# Minibinder mutants against Halorhodospira halochloris HigA

The target was the HigA protein of Halorhodospira halochloris.

Target sequence: MHKPAGAIHPGEILLEQFLEPAGIDGQRLADEIGLPAEDIAEIFAGTRSICADTALRLARFLGTAPELWLHLQNQYDLEITAASIETELMAIEPANGASENYPGTI

Starting binder: MEEILEELREEVEKMKDEALSFLRNYHEFIQRLRKNATSDEEKIQIEALQAELTDIFLAMYDNYKKAARVFNKLEKLASQ

All structures and binding effects described here were computed, not measured.

## The surface around target Leu72 and Gln17

The T54V/Y61F/K65V change was predicted to help binding, and this mutant became the incumbent. On binder helix 2, Val54 settled against target Leu68, which Thr54 had only grazed. Tyr61 had rested on target Leu72, whereas Phe61 also reached target Ile8 and Ile13, a greasy patch that plausibly suited a ring without a hydroxyl. Val65 replaced lysine's salt bridge to target Glu79 with packing, and binder Arg69 took over the charge pairing. No single swap could be credited.

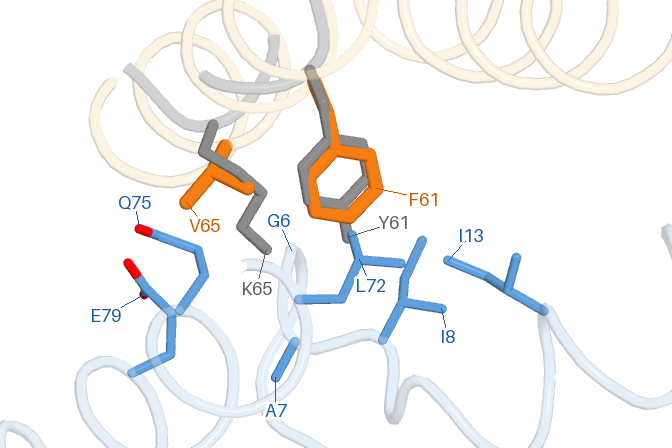
Y61F/K65V near target Ile8, Ile13, Leu72 and Glu79, with old side chains in gray, new ones in orange and target residues in blue. Only one of the repeated predictions is pictured each time, with dashes for its possible hydrogen bonds; the text goes by what most predictions agree on, which may be fewer bonds.

With R24Q/V54T, recognition of the target was expected to improve, and both swaps were kept. On helix 1, Arg24 had hydrogen-bonded to target Gln17; the shorter, neutral Gln24 lay against target Gln17 and Pro21 instead. The restored Thr54 again scarcely met target Leu68, so valine's closer fit was evidently dispensable.

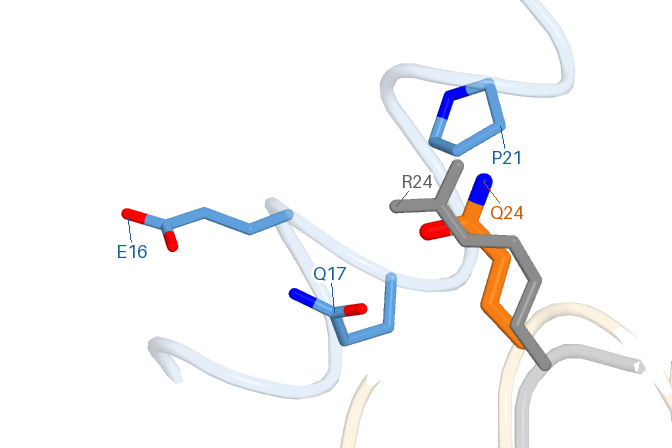
R24Q beside target Glu16, Gln17 and Pro21.

## Target Gly63, His71 and their surroundings

H27Y/R34E/F57S seemed, in the prediction, to hurt binding severely and was dropped. Tyr27 kept histidine's contact with target Phe18 and its hydrogen bond to the target Leu62 backbone, while adding packing on target Leu62 and Thr64. However, Glu34 lost arginine's hold on the target Gly63 backbone, and little Ser57 left target Leu68 and Leu72, which phenylalanine had covered. Those losses probably outweighed anything tyrosine offered.

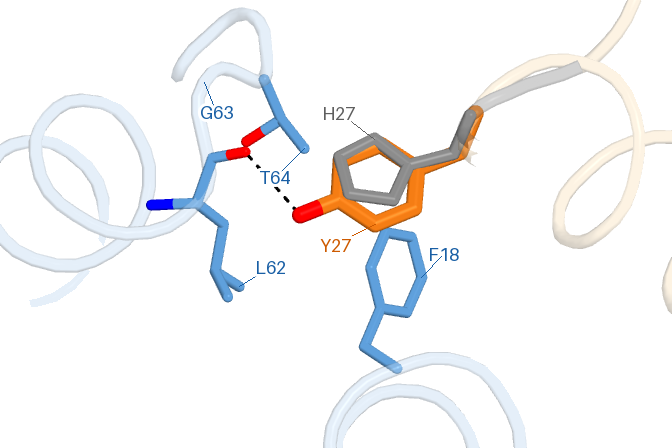
H27Y among target Phe18, Leu62, Gly63 and Thr64.

Mutant D62H was modelled as a badly compromised binder, so the incumbent stood. Asp62, on helix 2, had hydrogen-bonded to target His71 and Gln75. His62 engaged only Gln75, and the binder sat differently on the target. A compact, negatively charged acceptor facing target His71 may have helped fix the orientation.

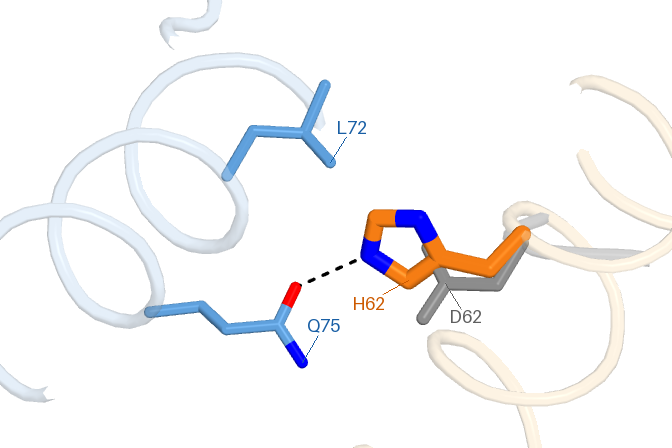
D62H near target Leu72 and Gln75, with the old binder laid onto the new pose.

The L23M/F61M change weakened predicted binding and was not kept. Leu23 had spanned target Phe18 and Leu68, but Met23 traded Leu68 for the polar target Gln17. Met61 stayed on target Leu72 and made a backbone hydrogen bond to target Gln75, yet let go of target Ile8. Binder Gln24 also left target Pro21. Flexible methionines perhaps filled these hydrophobic sites less snugly than leucine and phenylalanine.

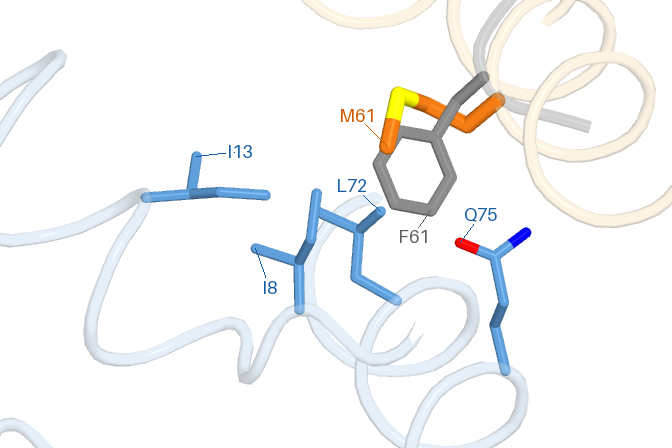
F61M among target Ile8, Ile13, Leu72 and Gln75.

## The target's loops and neighboring helices

With Q31M/Y64K/N72Y, recognition was expected to deteriorate, and the incumbent stayed. Gln31 had only brushed target Leu62, while Met31 leaned on target Gly63. Lys64 preserved tyrosine's hydrogen bond to the target Gly6 backbone but not its packing. Tyr72 bonded to target Glu86 in place of asparagine's bond to the target Ala5 backbone. Binder Ala68 also left target Ala5, and binder Arg69 lost its salt bridge. A looser grip on the target's N-terminal loop was one possible cause.

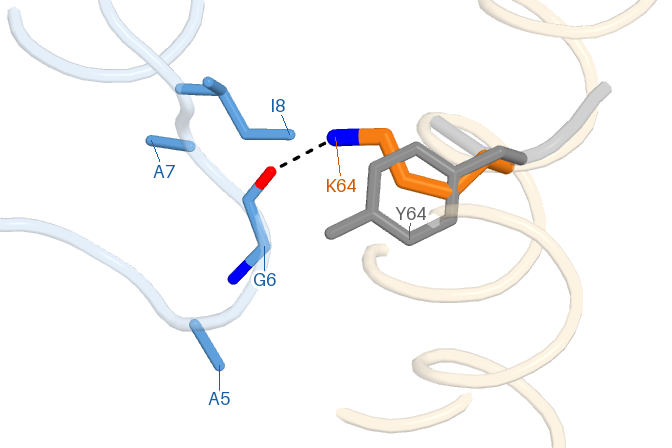
Y64K beside target Ala5, Gly6, Ala7 and Ile8.

F57N/F61L/D62F appeared very damaging to computed binding and was discarded. The original residues had covered target Ile8, Leu68 and Leu72 and bonded to target His71 and Gln75. The mutant could not be placed reliably, so its contacts were unknown. Removing two aromatic rings and a carboxylate together probably left helix 2 with too little to hold it.

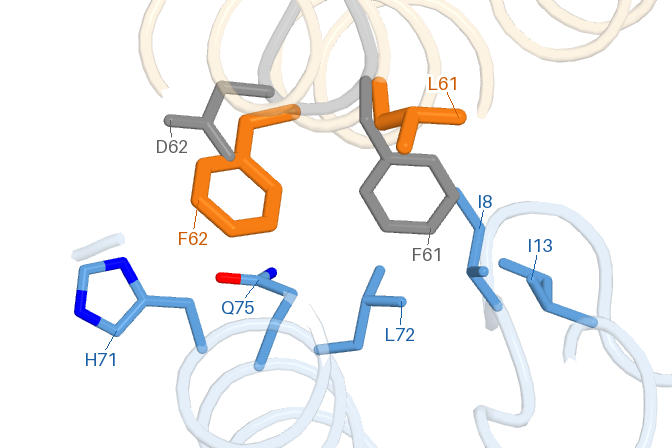
F61L/D62F with target Ile8, Ile13, His71, Leu72 and Gln75.

Mutant R34Q behaved in the model as a poorer binder and was set aside. Arg34, on helix 1, had both lain against target Gly63 and hydrogen-bonded to its backbone; Gln34 hardly reached it. New contacts of binder Phe61 with target Ile13 and binder Val65 with target Gln75 did not compensate. Since glutamate had also lost this contact, arginine's length and hydrogen-bond donors seemed to matter.

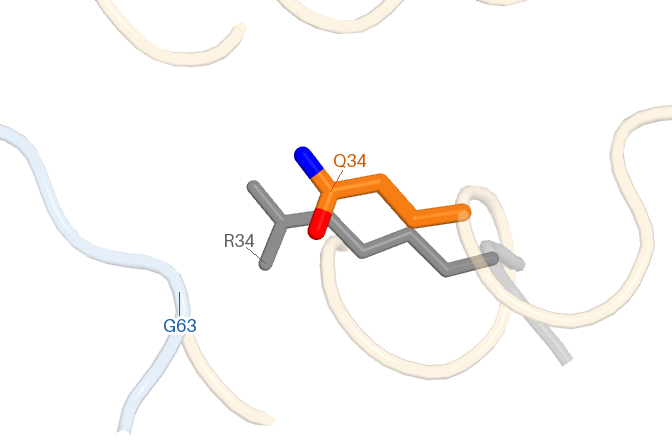
R34Q next to target Gly63.

The K16R/L23P/E28R change was predicted to hurt binding greatly and was rejected. Arg16 kept lysine's contact with target Ile8 and added a salt bridge to target Glu12. Arg28, like glutamate, merely skimmed target Pro21. Pro23 retained target Phe18 but lost target Leu68, as methionine had. Proline also lacks the backbone amide hydrogen that a helix needs, making it the likeliest culprit.

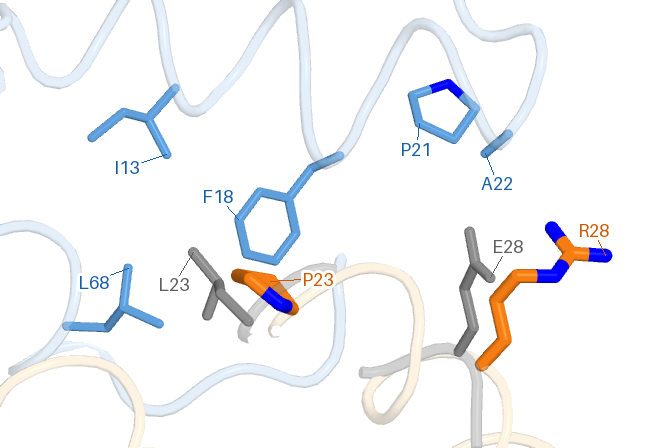
L23P/E28R near target Ile13, Phe18, Pro21, Ala22 and Leu68.

## Helix 2 along target Leu68 and beyond

With F57H, recognition was expected to deteriorate sharply, and phenylalanine was retained. Phe57 had sat firmly on target Leu68 and Leu72, whereas the smaller, more polar histidine made only glancing contact with them. This lone swap suggested that the leucines needed a large nonpolar partner, consistent with the mutants containing serine or asparagine there.

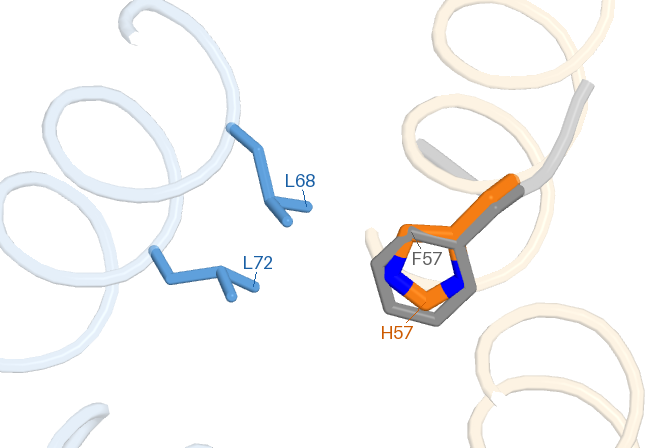
F57H facing target Leu68 and Leu72.

L58Q/D62Q seemed highly harmful to modelled binding, leaving the incumbent in place. Leu58 had rested against target His71 while Asp62 bonded to it and to target Gln75. No trustworthy placement emerged for the mutant. Losing both nonpolar cover and a negative charge around that histidine could explain this, although the two effects were not separated.

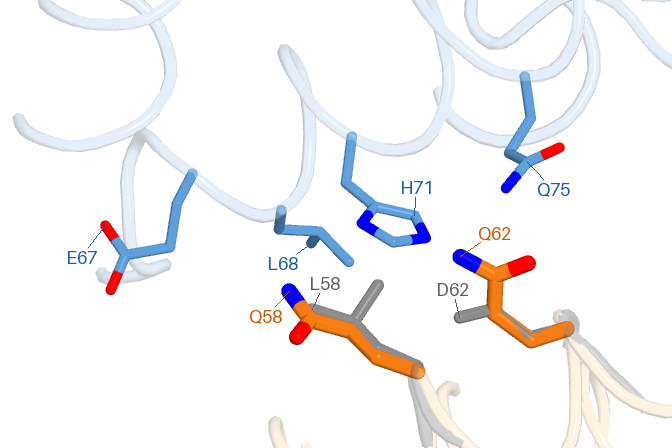
L58Q/D62Q near target Glu67, Leu68, His71 and Gln75, with the mutant laid onto the earlier design's pose.

Mutant K73T was computed to bind about as well as the incumbent and was not adopted. Neither lysine nor threonine at this position, late in helix 2, made lasting contact with the target, which probably explained the indifference. Binder Phe61 picked up target Ile13 without evident benefit.

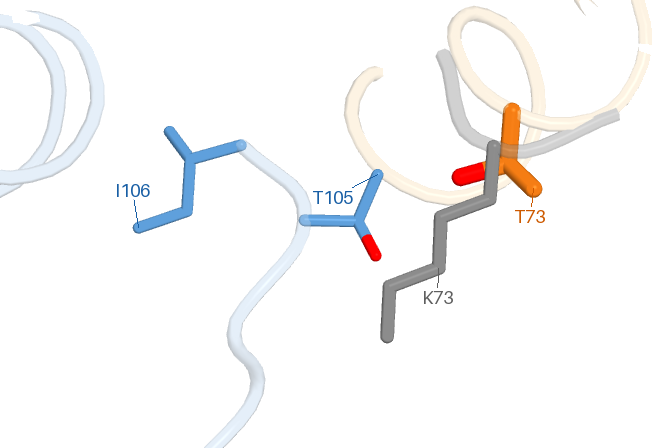
K73T with target Thr105 and Ile106.

## Target Phe18, Pro21 and the Ile8 patch

The E28F change helped predicted binding, and this mutant took over as the incumbent. Glu28, on helix 1, had barely met target Pro21. Phe28 spread across target Phe18, Pro21 and Ala22, and neighboring binder His27 gained packing on target Leu62. The ring apparently covered a nonpolar surface that neither glutamate nor arginine had used.

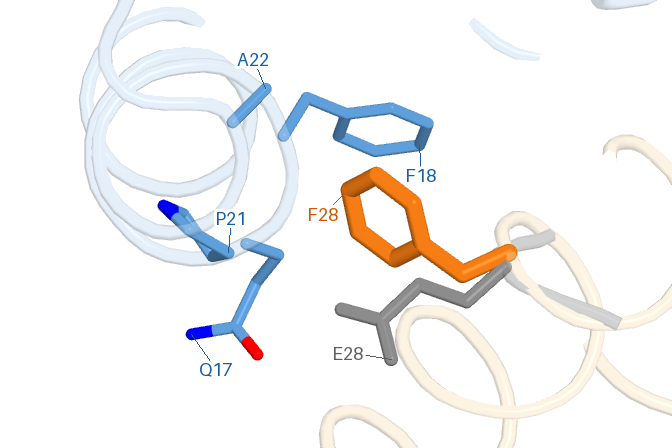
E28F against target Gln17, Phe18, Pro21 and Ala22.

With F61L, recognition was expected to decline, so Phe61 stayed. Its ring had bridged target Ile8, Ile13 and Leu72, while Leu61 touched target Gln75 instead. Hydrogen bonds from binder Asp62 to target His71 and from binder Asn72 to the target Ala5 backbone also disappeared. Hydrophobicity alone seemed insufficient: like methionine, leucine lacked the ring's broad face.

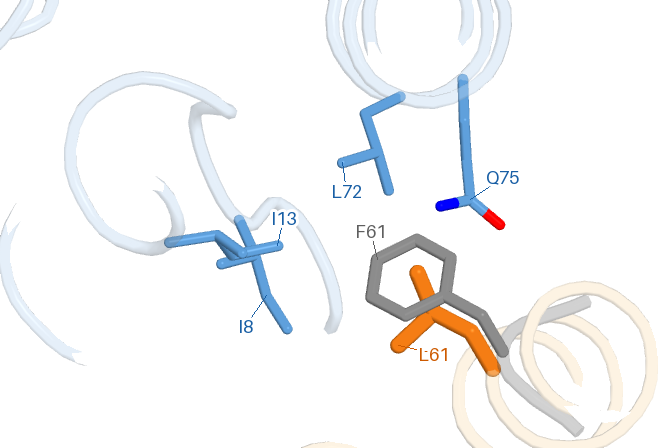
F61L among target Ile8, Ile13, Leu72 and Gln75.

L20F/F28L/R69P appeared to hurt computed binding heavily and was not carried forward. Phe20 added target Ile8 to leucine's contacts with target Ile13 and Gln17. Leu28, however, lost the ring's hold on target Phe18, Pro21 and Ala22. Pro69 gave up the salt bridge to target Glu79 and may have distorted helix 2, where binder Phe57 slipped off target Leu72. New hydrogen bonds from binder Gln24 and His27 did not make up the difference, and Phe20's own effect remained unknown.

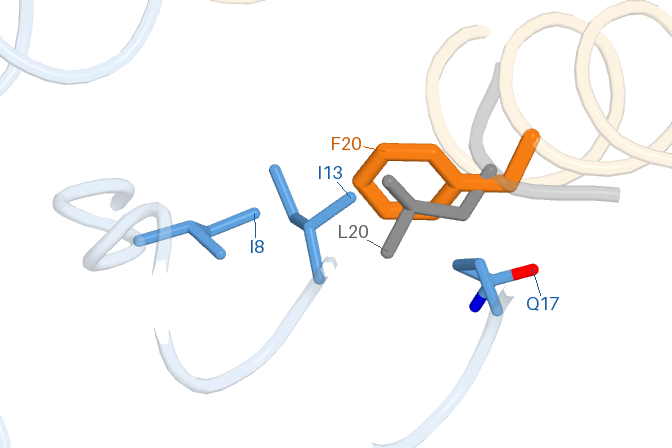
L20F beside target Ile8, Ile13 and Gln17.

Mutant K16M/D62N was modelled as a far weaker binder, and the incumbent was kept. Lys16 had no stable contact in the incumbent, but Met16 lay against target His71 as the binder adopted a different pose. Asn62 lost aspartate's hydrogen bond to that histidine and found no steady partner. Asparagine is nearly aspartate's size, which pointed to the charge as important, though Met16 could also have driven the shift.

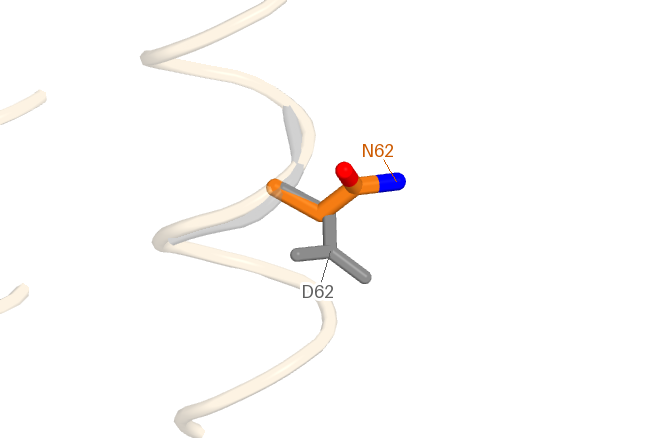
D62N with the old binder laid onto the new pose, where no target residue was close enough to draw.

## The whole interface

The best design overall was the incumbent established by E28F, carrying R24Q/E28F/Y61F/K65V relative to the start. It was predicted to bind far better than the starting binder, with a confidently modelled interface.

Final binder: MEEILEELREEVEKMKDEALSFLQNYHFFIQRLRKNATSDEEKIQIEALQAELTDIFLAMFDNYVKAARVFNKLEKLASQ

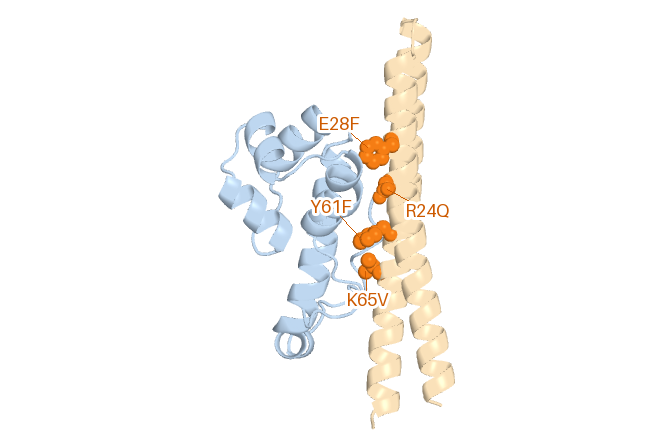
The whole final complex, with the target in pale blue, the binder in pale orange and side chains that differ from the start as orange spheres.

The predictions favored large nonpolar rings at three binder positions: Phe57 on target Leu68 and Leu72, Phe61 across target Ile8, Ile13 and Leu72, and Phe28 over target Phe18, Pro21 and Ala22. They also favored aspartate at 62, facing target His71, and a long hydrogen-bond donor, Arg34, at the target Gly63 backbone. Single swaps supported each of these choices.

Evidence for the surrounding positions came only from combined swaps or modelled contacts. Binder leucines 20, 23 and 58 supplied nonpolar packing, and Gln24 and His27 lay against target Gln17 and Phe18, respectively. Binder Tyr64 and Asn72 bonded to the backbone of the target's N-terminal loop, while Val65 and Arg69 met target Glu79. Binder position 73 tolerated change.

The predictions argued against smaller or polar replacements for the three phenylalanines, removing the charge at 62, shortening Arg34, and placing proline within either helix. Extra contacts elsewhere did not rescue mutants that gave up these features.